Target: the N-acetyltransferase GCN5 from Micromonosporaceae.

Target sequence: MIHVRPATAADVPVIVDLLEDIERYYGNNAVLPDRASREQQAIALLFRPSPAAHVLLAVTDGHTAGLASYSLLWPAEGVTASLYLKELYIRDGYRRHGIGTRLLKHICAIAADNGYSRVEWTTDKNNPTADTFYAQLGAATNPDKTLYRVDGNTLTRLAQH

Starting nanobody, numbered sequentially along the chain shown: QVKLQQSGGGLVQPGGSLRLSCAASESFNMDTIMGWYRQAPGNQRELVATIISTGSANYADSVKGRFTISRDNAKNTVYLQMNNLEPGDTAVYYCNLENLVSLYGFKNYWGQGTQVTVSS

Co-folded model of the target and the binder:
Amino acid sequence: MIHVRPATAADVPVIVDLLEDIERYYGNNAVLPDRASREQQAIALLFRPSPAAHVLLAVTDGHTAGLASYSLLWPAEGVTASLYLKELYIRDGYRRHGIGTRLLKHICAIAADNGYSRVEWTTDKNNPTADTFYAQLGAATNPDKTLYRVDGNTLTRLAQH
Amino acid sequence: QVKLQQSGGGLVQPGGSLRLSCAASESFNMDTIMGWYRQAPGNQRELVATIISTGSANYADSVKGRFTISRDNAKNTVYLQMNNLEPGDTAVYYCNLENLVSLYGFKNYWGQGTQVTVSS
């Protein structure tokens, strides 16, 4: 039986495990802070009074099989919010149970129940499988927007007064 | 590990029909997109048709109205019914299964390929 539930602070070790799996899946080679520091960052960001994001876990047979992470973006249509789905990941060995779609449907139910006007996420432009899959689910693209990023030394420089 | 076993194909006259089959070693699920691709000599592999768990299907323009993708969940099998075949349909046809891994990625599996030849 697959069960989707919000994460709690007790889940931080498995959340960090999943984030490591995600980094390996994307092939990232960045040096990470030590495990204890990463767990403390997760607690500080996810389980404070105004959390940076909300994490859902998919659990099957007592094992955590996947996660979704989302945040609210304001404003959206009608002065509502947009639910931004930042990450969705299914653990190796659990990819035969439809867990990703179960997580996505749960996210959409949260948005509908709270009157949010939409759920949004991104994928890579050079990903025709994702384009086809999401289009067949009924998702639409917004080709009129460019995503900008400031990071590293540029962020430090621009943050100076 | 998903394995895909294709069957069907062969030689057919223009205007004829063929049905391709592809059996998966694991059950289809809501995270699965299955499809058929084809590759003629000297060409890139191109999408022919896809189907997801709801039965929603999508087709390349070149085959709309002539080809039908379908599935049998009890047999974990996807089919491509090809009607009114033309010489331009001559290609190796590949079954494809992809499972959702993340917002950005799918795990990809290919069948072994089967030749379809439409001879004059």

Structures and outcomes alike are a prediction model's reading of the interface; none was measured in a laboratory.

## Step 1: Ile52Thr + Ala57Tyr + Tyr104Leu

Ile52Thr and Ala57Tyr in CDR2, made together with Tyr104Leu in CDR3, left predicted affinity about level, and the baseline stayed as it was. Ile52 had rested against the target's Gln136 and Leu137; Thr52 kept only Gln136, adding a hydrogen bond. Tyr57 found no steady partner. Leu104 gave up the tyrosine's hydrogen bond to the target's Thr122 but still lay against Tyr26 and Thr123. That retained nonpolar contact may be why little changed.

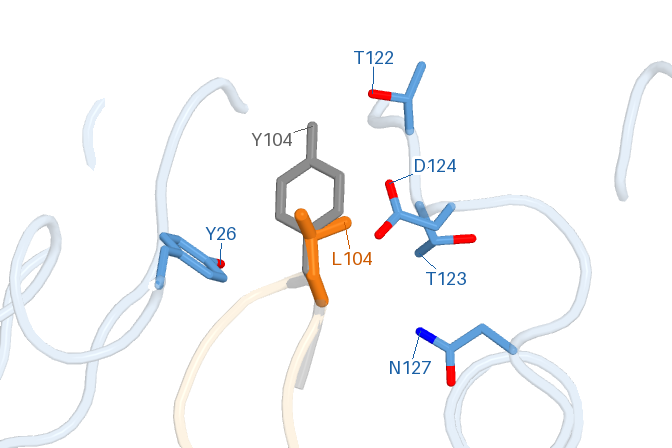
Tyr104Leu with the target's Tyr26, Thr122, Thr123, Asp124 and Asn127; the old side chain is gray, the new one orange and the target's residues blue. Only one of the repeated predictions is pictured each time, with dashes for its possible hydrogen bonds; only those that persist from model to model count as bonds in the text.

## Step 2: Ile51Ser + Ser102Gly + Tyr104Phe

With Ile51Ser in CDR2 and Ser102Gly and Tyr104Phe in CDR3, the design was predicted to bind worse, so the baseline was kept. Ser102 had hydrogen-bonded to the target's Tyr26, which Gly102, lacking a side chain, could only brush. Phe104 stayed against Tyr26 and Thr123 but lost the hydrogen bond to Thr122. Residue 51 had little contact either way. The missing polar contact at 102 is a plausible cause, though the edits were not separated.

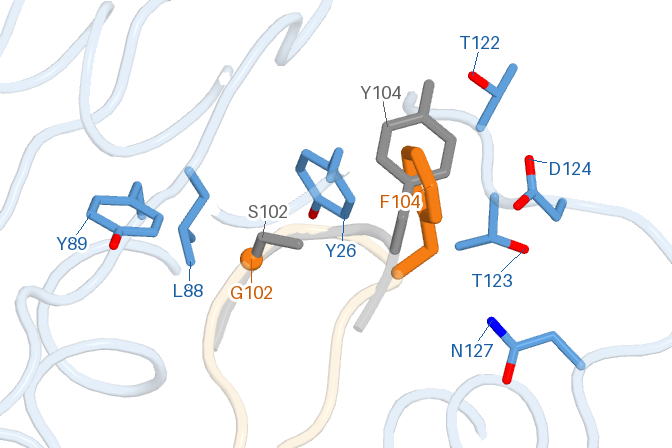
Tyr104Phe and Ser102Gly with the target's Tyr26, Leu88, Tyr89, Thr122, Thr123, Asp124 and Asn127.

## Step 3: Ile33Leu + Ser102Thr + Tyr104Arg

Ile33Leu in CDR1, joined by Ser102Thr and Tyr104Arg in CDR3, made the design more likely to bind, by the model, and this trio became the new baseline. Leu33 kept the isoleucine's place against the target's Thr132 and Phe133. Thr102 retained the hydrogen bond to Tyr26 and added contact with Tyr25. Arg104 formed a hydrogen bond to Tyr26 and a salt bridge with Asp124. Its positive charge suits that acidic residue, but the gain cannot be assigned to any one edit.

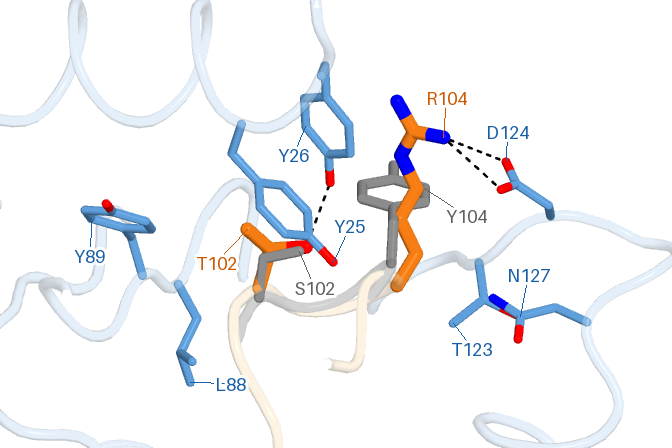
Tyr104Arg and Ser102Thr with the target's Tyr25, Tyr26, Leu88, Tyr89, Thr123, Asp124 and Asn127.

## Step 4: Asp31Asn + Arg104Glu

Together, Asp31Asn in CDR1 and Arg104Glu in CDR3 were expected to give a much weaker binder; the baseline stood. The Asp31 side chain had hydrogen-bonded to the target's backbone at Ile99, Gly100 and Thr101. Asn31 instead touched Thr101 and hydrogen-bonded to Lys105. Glu104 replaced a salt bridge with Asp124 by an approach of two negative charges, despite a hydrogen bond to that residue's backbone. Less favorable polar contact at both positions probably contributed.

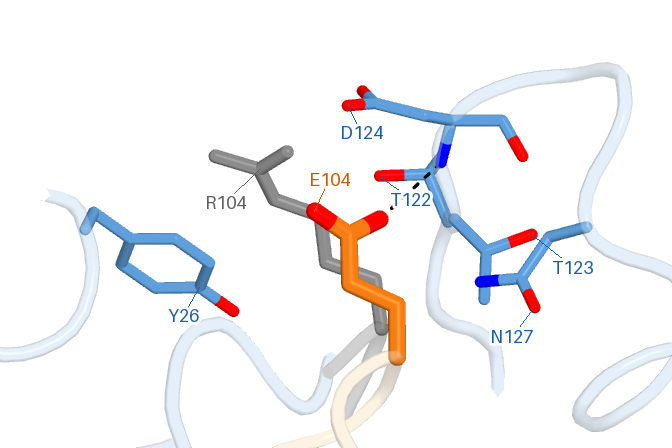
Arg104Glu with the target's Tyr26, Thr122, Thr123, Asp124 and Asn127.

## Step 5: Met30Gln + Val101Met

Predicted affinity fell with Met30Gln in CDR1 and Val101Met in CDR3, and the baseline was retained. Gln30 gained a side-chain hydrogen bond to the target's Gly98 backbone and kept its backbone hydrogen bond to Thr101, but no longer touched Arg102. Met101 held the backbone pairing with Ile90 while losing contact with Tyr89. The longer methionine may fit less well there than compact valine, although the two edits were not tested apart.

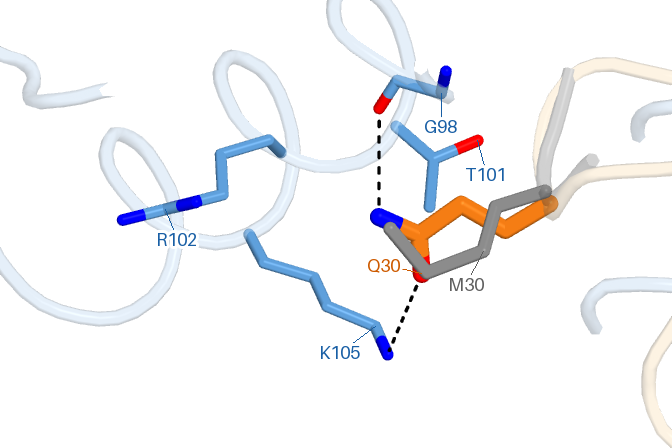
Met30Gln with the target's Gly98, Thr101, Arg102 and Lys105.

## Step 6: Leu33Ser + Phe106Ile

Leu33Ser in CDR1 with Phe106Ile in CDR3 was expected to hurt badly, and neither edit was carried forward. Ser33 exchanged the leucine's contact with the target's Thr132 and Phe133 for a hydrogen bond to Gln136. Ile106 still lay against Thr129, Ala130 and Phe133, but its backbone lost the hydrogen bond to Tyr25. A small polar residue is probably a poor substitute for leucine beside Phe133; how much Ile106 added is unknown.

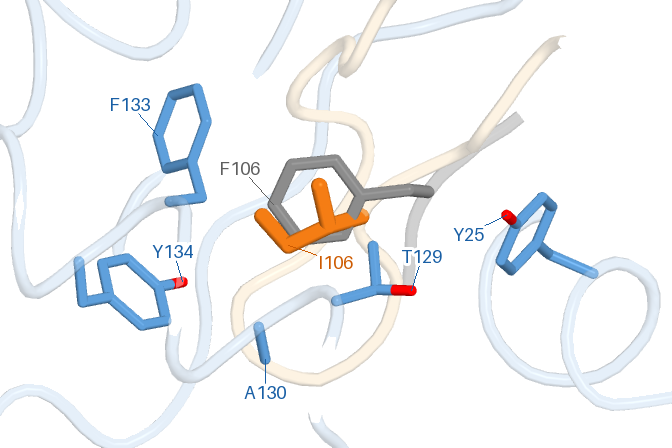
Phe106Ile with the target's Tyr25, Thr129, Ala130, Phe133 and Tyr134.

## Step 7: Asp31Leu + Val101Tyr

The pair Asp31Leu, in CDR1, and Val101Tyr, in CDR3, made the design far less likely to bind, by the model, leaving the baseline unchanged. Leu31 touched the target's Thr101 and Lys105 but made none of the aspartate's hydrogen bonds. Tyr101 kept the backbone pairing with Ile90 and contact with Arg95, yet moved off Tyr89. The likeliest loss is polar: a leucine side chain cannot hydrogen-bond to the exposed backbone that Asp31 had engaged.

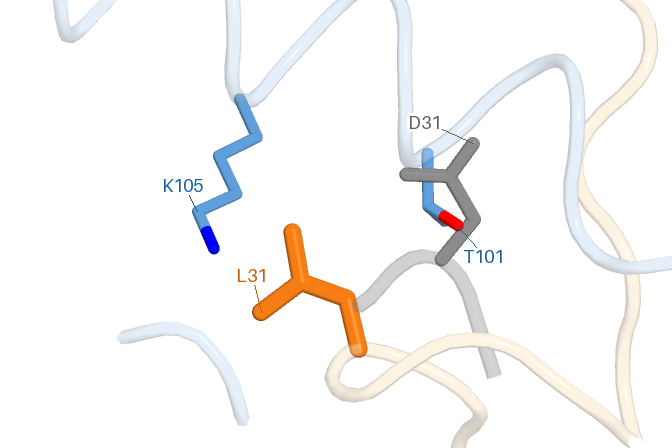
Asp31Leu with the target's Thr101 and Lys105, the old binder laid onto the new pose.

## Step 8: Asn58Ala + Arg104Ile

Changing CDR2 by Asn58Ala and CDR3 by Arg104Ile was predicted to make almost no difference, and the baseline remained in place. Ala58 still rested against the target's Gln136. Ile104 lost the salt bridge with Asp124 and the hydrogen bond to Tyr26, but kept contact with Tyr26 and Thr123 and the backbone hydrogen bond to Asn127. Nonpolar contact may therefore largely stand in for the charge at 104, unless the two edits offset each other.

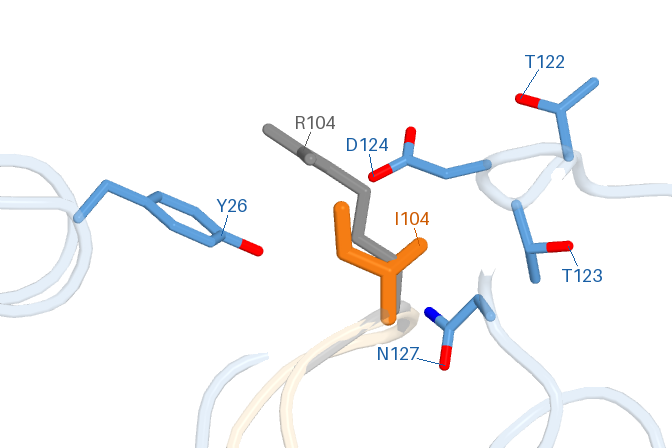
Arg104Ile with the target's Tyr26, Thr122, Thr123, Asp124 and Asn127.

## Step 9: Met30Ala + Thr32Asn + Asn99Arg

Met30Ala and Thr32Asn in CDR1, plus Asn99Arg in CDR3, were predicted to bind better and became the new baseline. Ala30 kept its backbone hydrogen bond to the target's Thr101 but lost contact with Gly98 and Arg102. Asn32 only grazed Phe133, while Arg99 settled more firmly against Arg95. Nearby, the Asn29 side chain moved its hydrogen bond from the backbone of Gly98 to that of Arg96. These mixed changes do not clearly explain the gain.

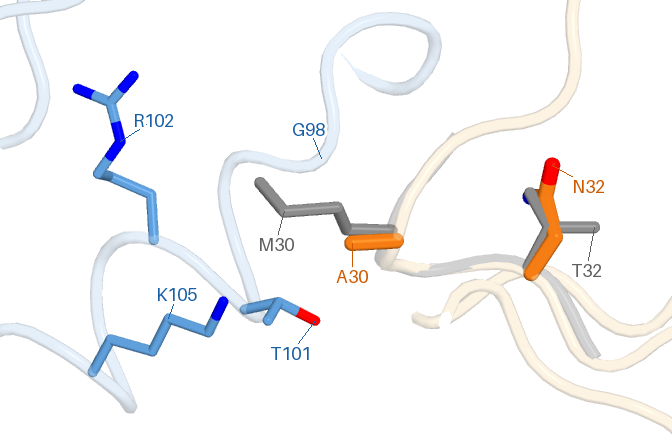
Met30Ala and Thr32Asn with the target's Gly98, Thr101, Arg102 and Lys105.

## Step 10: Ala57Thr + Glu98Ala

Ala57Thr in CDR2 and Glu98Ala in CDR3 were expected to help, and both passed into the new baseline. Thr57, like the alanine, made only slight contact with the target's Gln136. Ala98 largely withdrew from Thr129, against which Glu98 had rested. Elsewhere, the binder's Glu26 lost a salt bridge with the target's Arg96. Contacts were reduced rather than gained, so they do not account for the improvement.

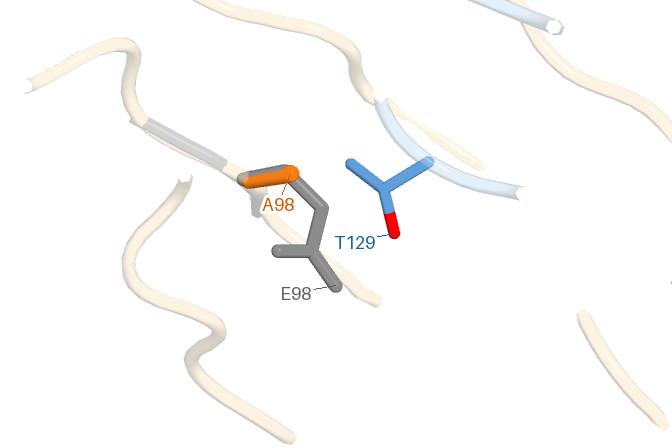
Glu98Ala with the target's Thr129.

## Step 11: Ile52Val + Leu103Phe

Ile52Val, in CDR2, and Leu103Phe, in CDR3, gave an expected weaker binder, so the baseline held. Val52 kept the target's Gln136 but lost Phe133 and Leu137. Phe103 preserved the backbone pairing with Leu88 and contact with Leu85 and Trp121, and also reached Lys86 and Glu87. Valine's smaller side chain may explain the lost contact at 52, but an effect of the bulkier Phe103 cannot be excluded.

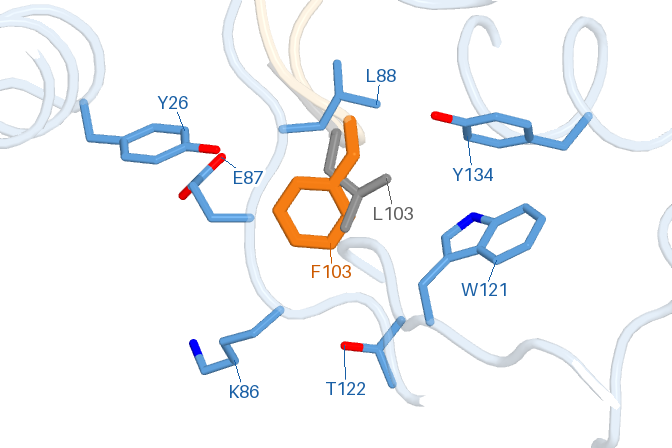
Leu103Phe with the target's Tyr26, Lys86, Glu87, Leu88, Trp121, Thr122 and Tyr134.

## Step 12: Asp31Arg + Leu100Tyr

Predicted affinity dropped sharply with Asp31Arg in CDR1 and Leu100Tyr in CDR3; the baseline was unchanged. Arg31 had no steady contact with the target, whereas Asp31 had hydrogen-bonded along residues 99 to 101. Tyr100 kept Ile90 and Gly100 and added Leu88, Phe133 and Tyr134, including a hydrogen bond to Tyr134. Those additions did not rescue the design, and reversing the charge at 31 is the more likely source of harm.

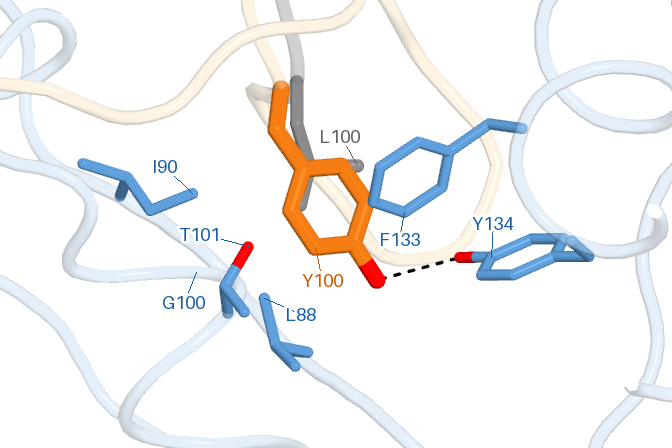
Leu100Tyr with the target's Leu88, Ile90, Gly100, Thr101, Phe133 and Tyr134.

## Step 13: Asp31Glu + Leu33Arg + Ile52Phe

Asp31Glu and Leu33Arg in CDR1, along with Ile52Phe in CDR2, were predicted to bind much worse, and the baseline was kept. Glu31 still hydrogen-bonded to the target's backbone at Ile99 and Gly100, but lost Thr101. Arg33 touched Phe133 and hydrogen-bonded to Thr132, and Phe52 retained its predecessor's neighbors. Placing a charged side chain at the nonpolar contact with Phe133 may have been costly, though the edits remain entangled.

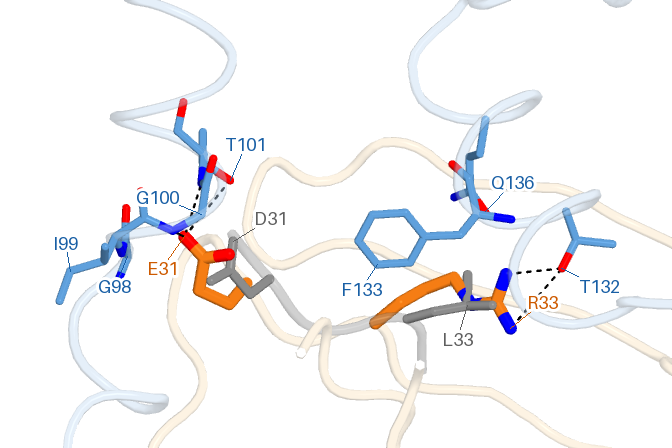
Asp31Glu and Leu33Arg with the target's Gly98, Ile99, Gly100, Thr101, Thr132, Phe133 and Gln136.

## Step 14: Ser56Phe + Thr57Tyr + Arg99Lys

In CDR2, Ser56Phe and Thr57Tyr, and in CDR3, Arg99Lys, made a far weaker binder, as modelled; the baseline stayed. Phe56 kept a backbone hydrogen bond to the target's Gln136 but lost the serine side chain's bond to that residue's backbone. Tyr57 still made slight contact, and Lys99 hydrogen-bonded to the backbone of Arg95 instead of resting against it. Ile52 also lost Phe133 and Leu137, perhaps because the neighboring aromatics were too bulky.

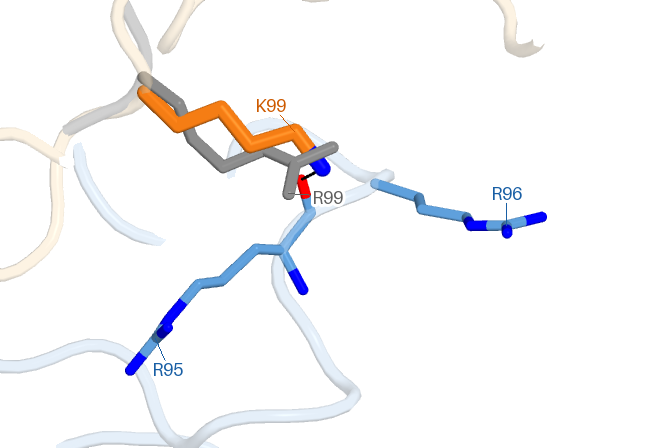
Arg99Lys with the target's Arg95 and Arg96.

## Step 15: Ile52His + Leu103Glu + Arg104Leu

Ile52His in CDR2, with Leu103Glu and Arg104Leu in CDR3, was expected to hurt severely, and the baseline was not replaced. His52 kept the target's Phe133 but lost Gln136 and Leu137. Glu103 turned to Tyr26 and sat near the like-charged Glu87, while Leu104 took over contact with Leu85, Leu88 and Trp121. An acidic residue beside Glu87 is a probable penalty, though not an isolated one.

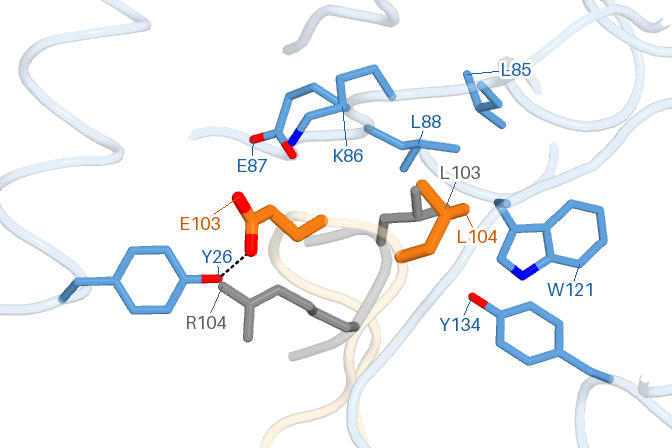
Leu103Glu and Arg104Leu with the target's Tyr26, Leu85, Lys86, Glu87, Leu88, Trp121 and Tyr134.

## The final design

The best design was the baseline set at step 10, which combined the edits of steps 3, 9 and 10. By the model, it was far more likely to bind than the starting nanobody.

Final nanobody: QVKLQQSGGGLVQPGGSLRLSCAASESFNADNLMGWYRQAPGNQRELVATIISTGSTNYADSVKGRFTISRDNAKNTVYLQMNNLEPGDTAVYYCNLARLVTLRGFKNYWGQGTQVTVSS

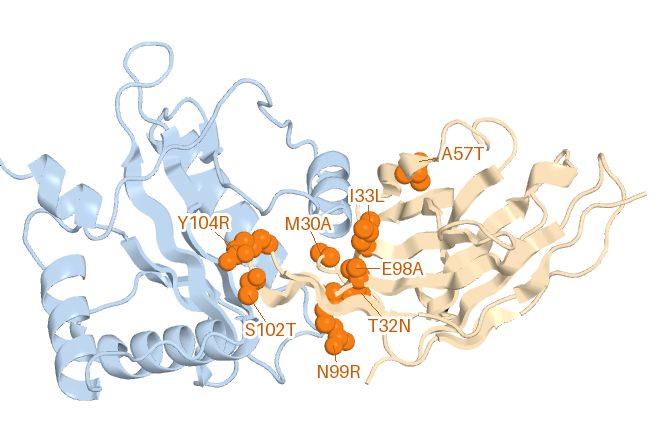
The whole final complex, with the target pale blue, the binder pale orange and the side chains that differ from the start shown as orange spheres.

## What this target wants from a binder

The predictions most consistently favor Asp31, a short acidic side chain facing the target's backbone at residues 99 to 101. Asn, Leu, Arg and Glu there all accompanied large predicted losses, though always alongside other edits.

They also favor nonpolar side chains at 33 and 103: leucine beside the target's Thr132 and Phe133, and leucine against Leu85, Leu88 and Trp121. Polar or charged replacements are best avoided. Ile52 suits the surface formed by Phe133, Gln136 and Leu137; Thr52 was tolerated in one combination, while Val, Phe and His came with losses.

At 101, compact valine is favored over Met or Tyr, with the same doubt about paired edits. Thr102 combines contact with Tyr25 and a hydrogen bond to Tyr26. Arg104 suits Asp124, but Ile104 appeared comparable; acidic Glu104 is the choice to avoid. Small Ser56 looks safer than bulky Phe.

Finally, more contact did not always mean a better prediction: Ala30 and Ala98 both touched the target less, yet belonged to improved designs.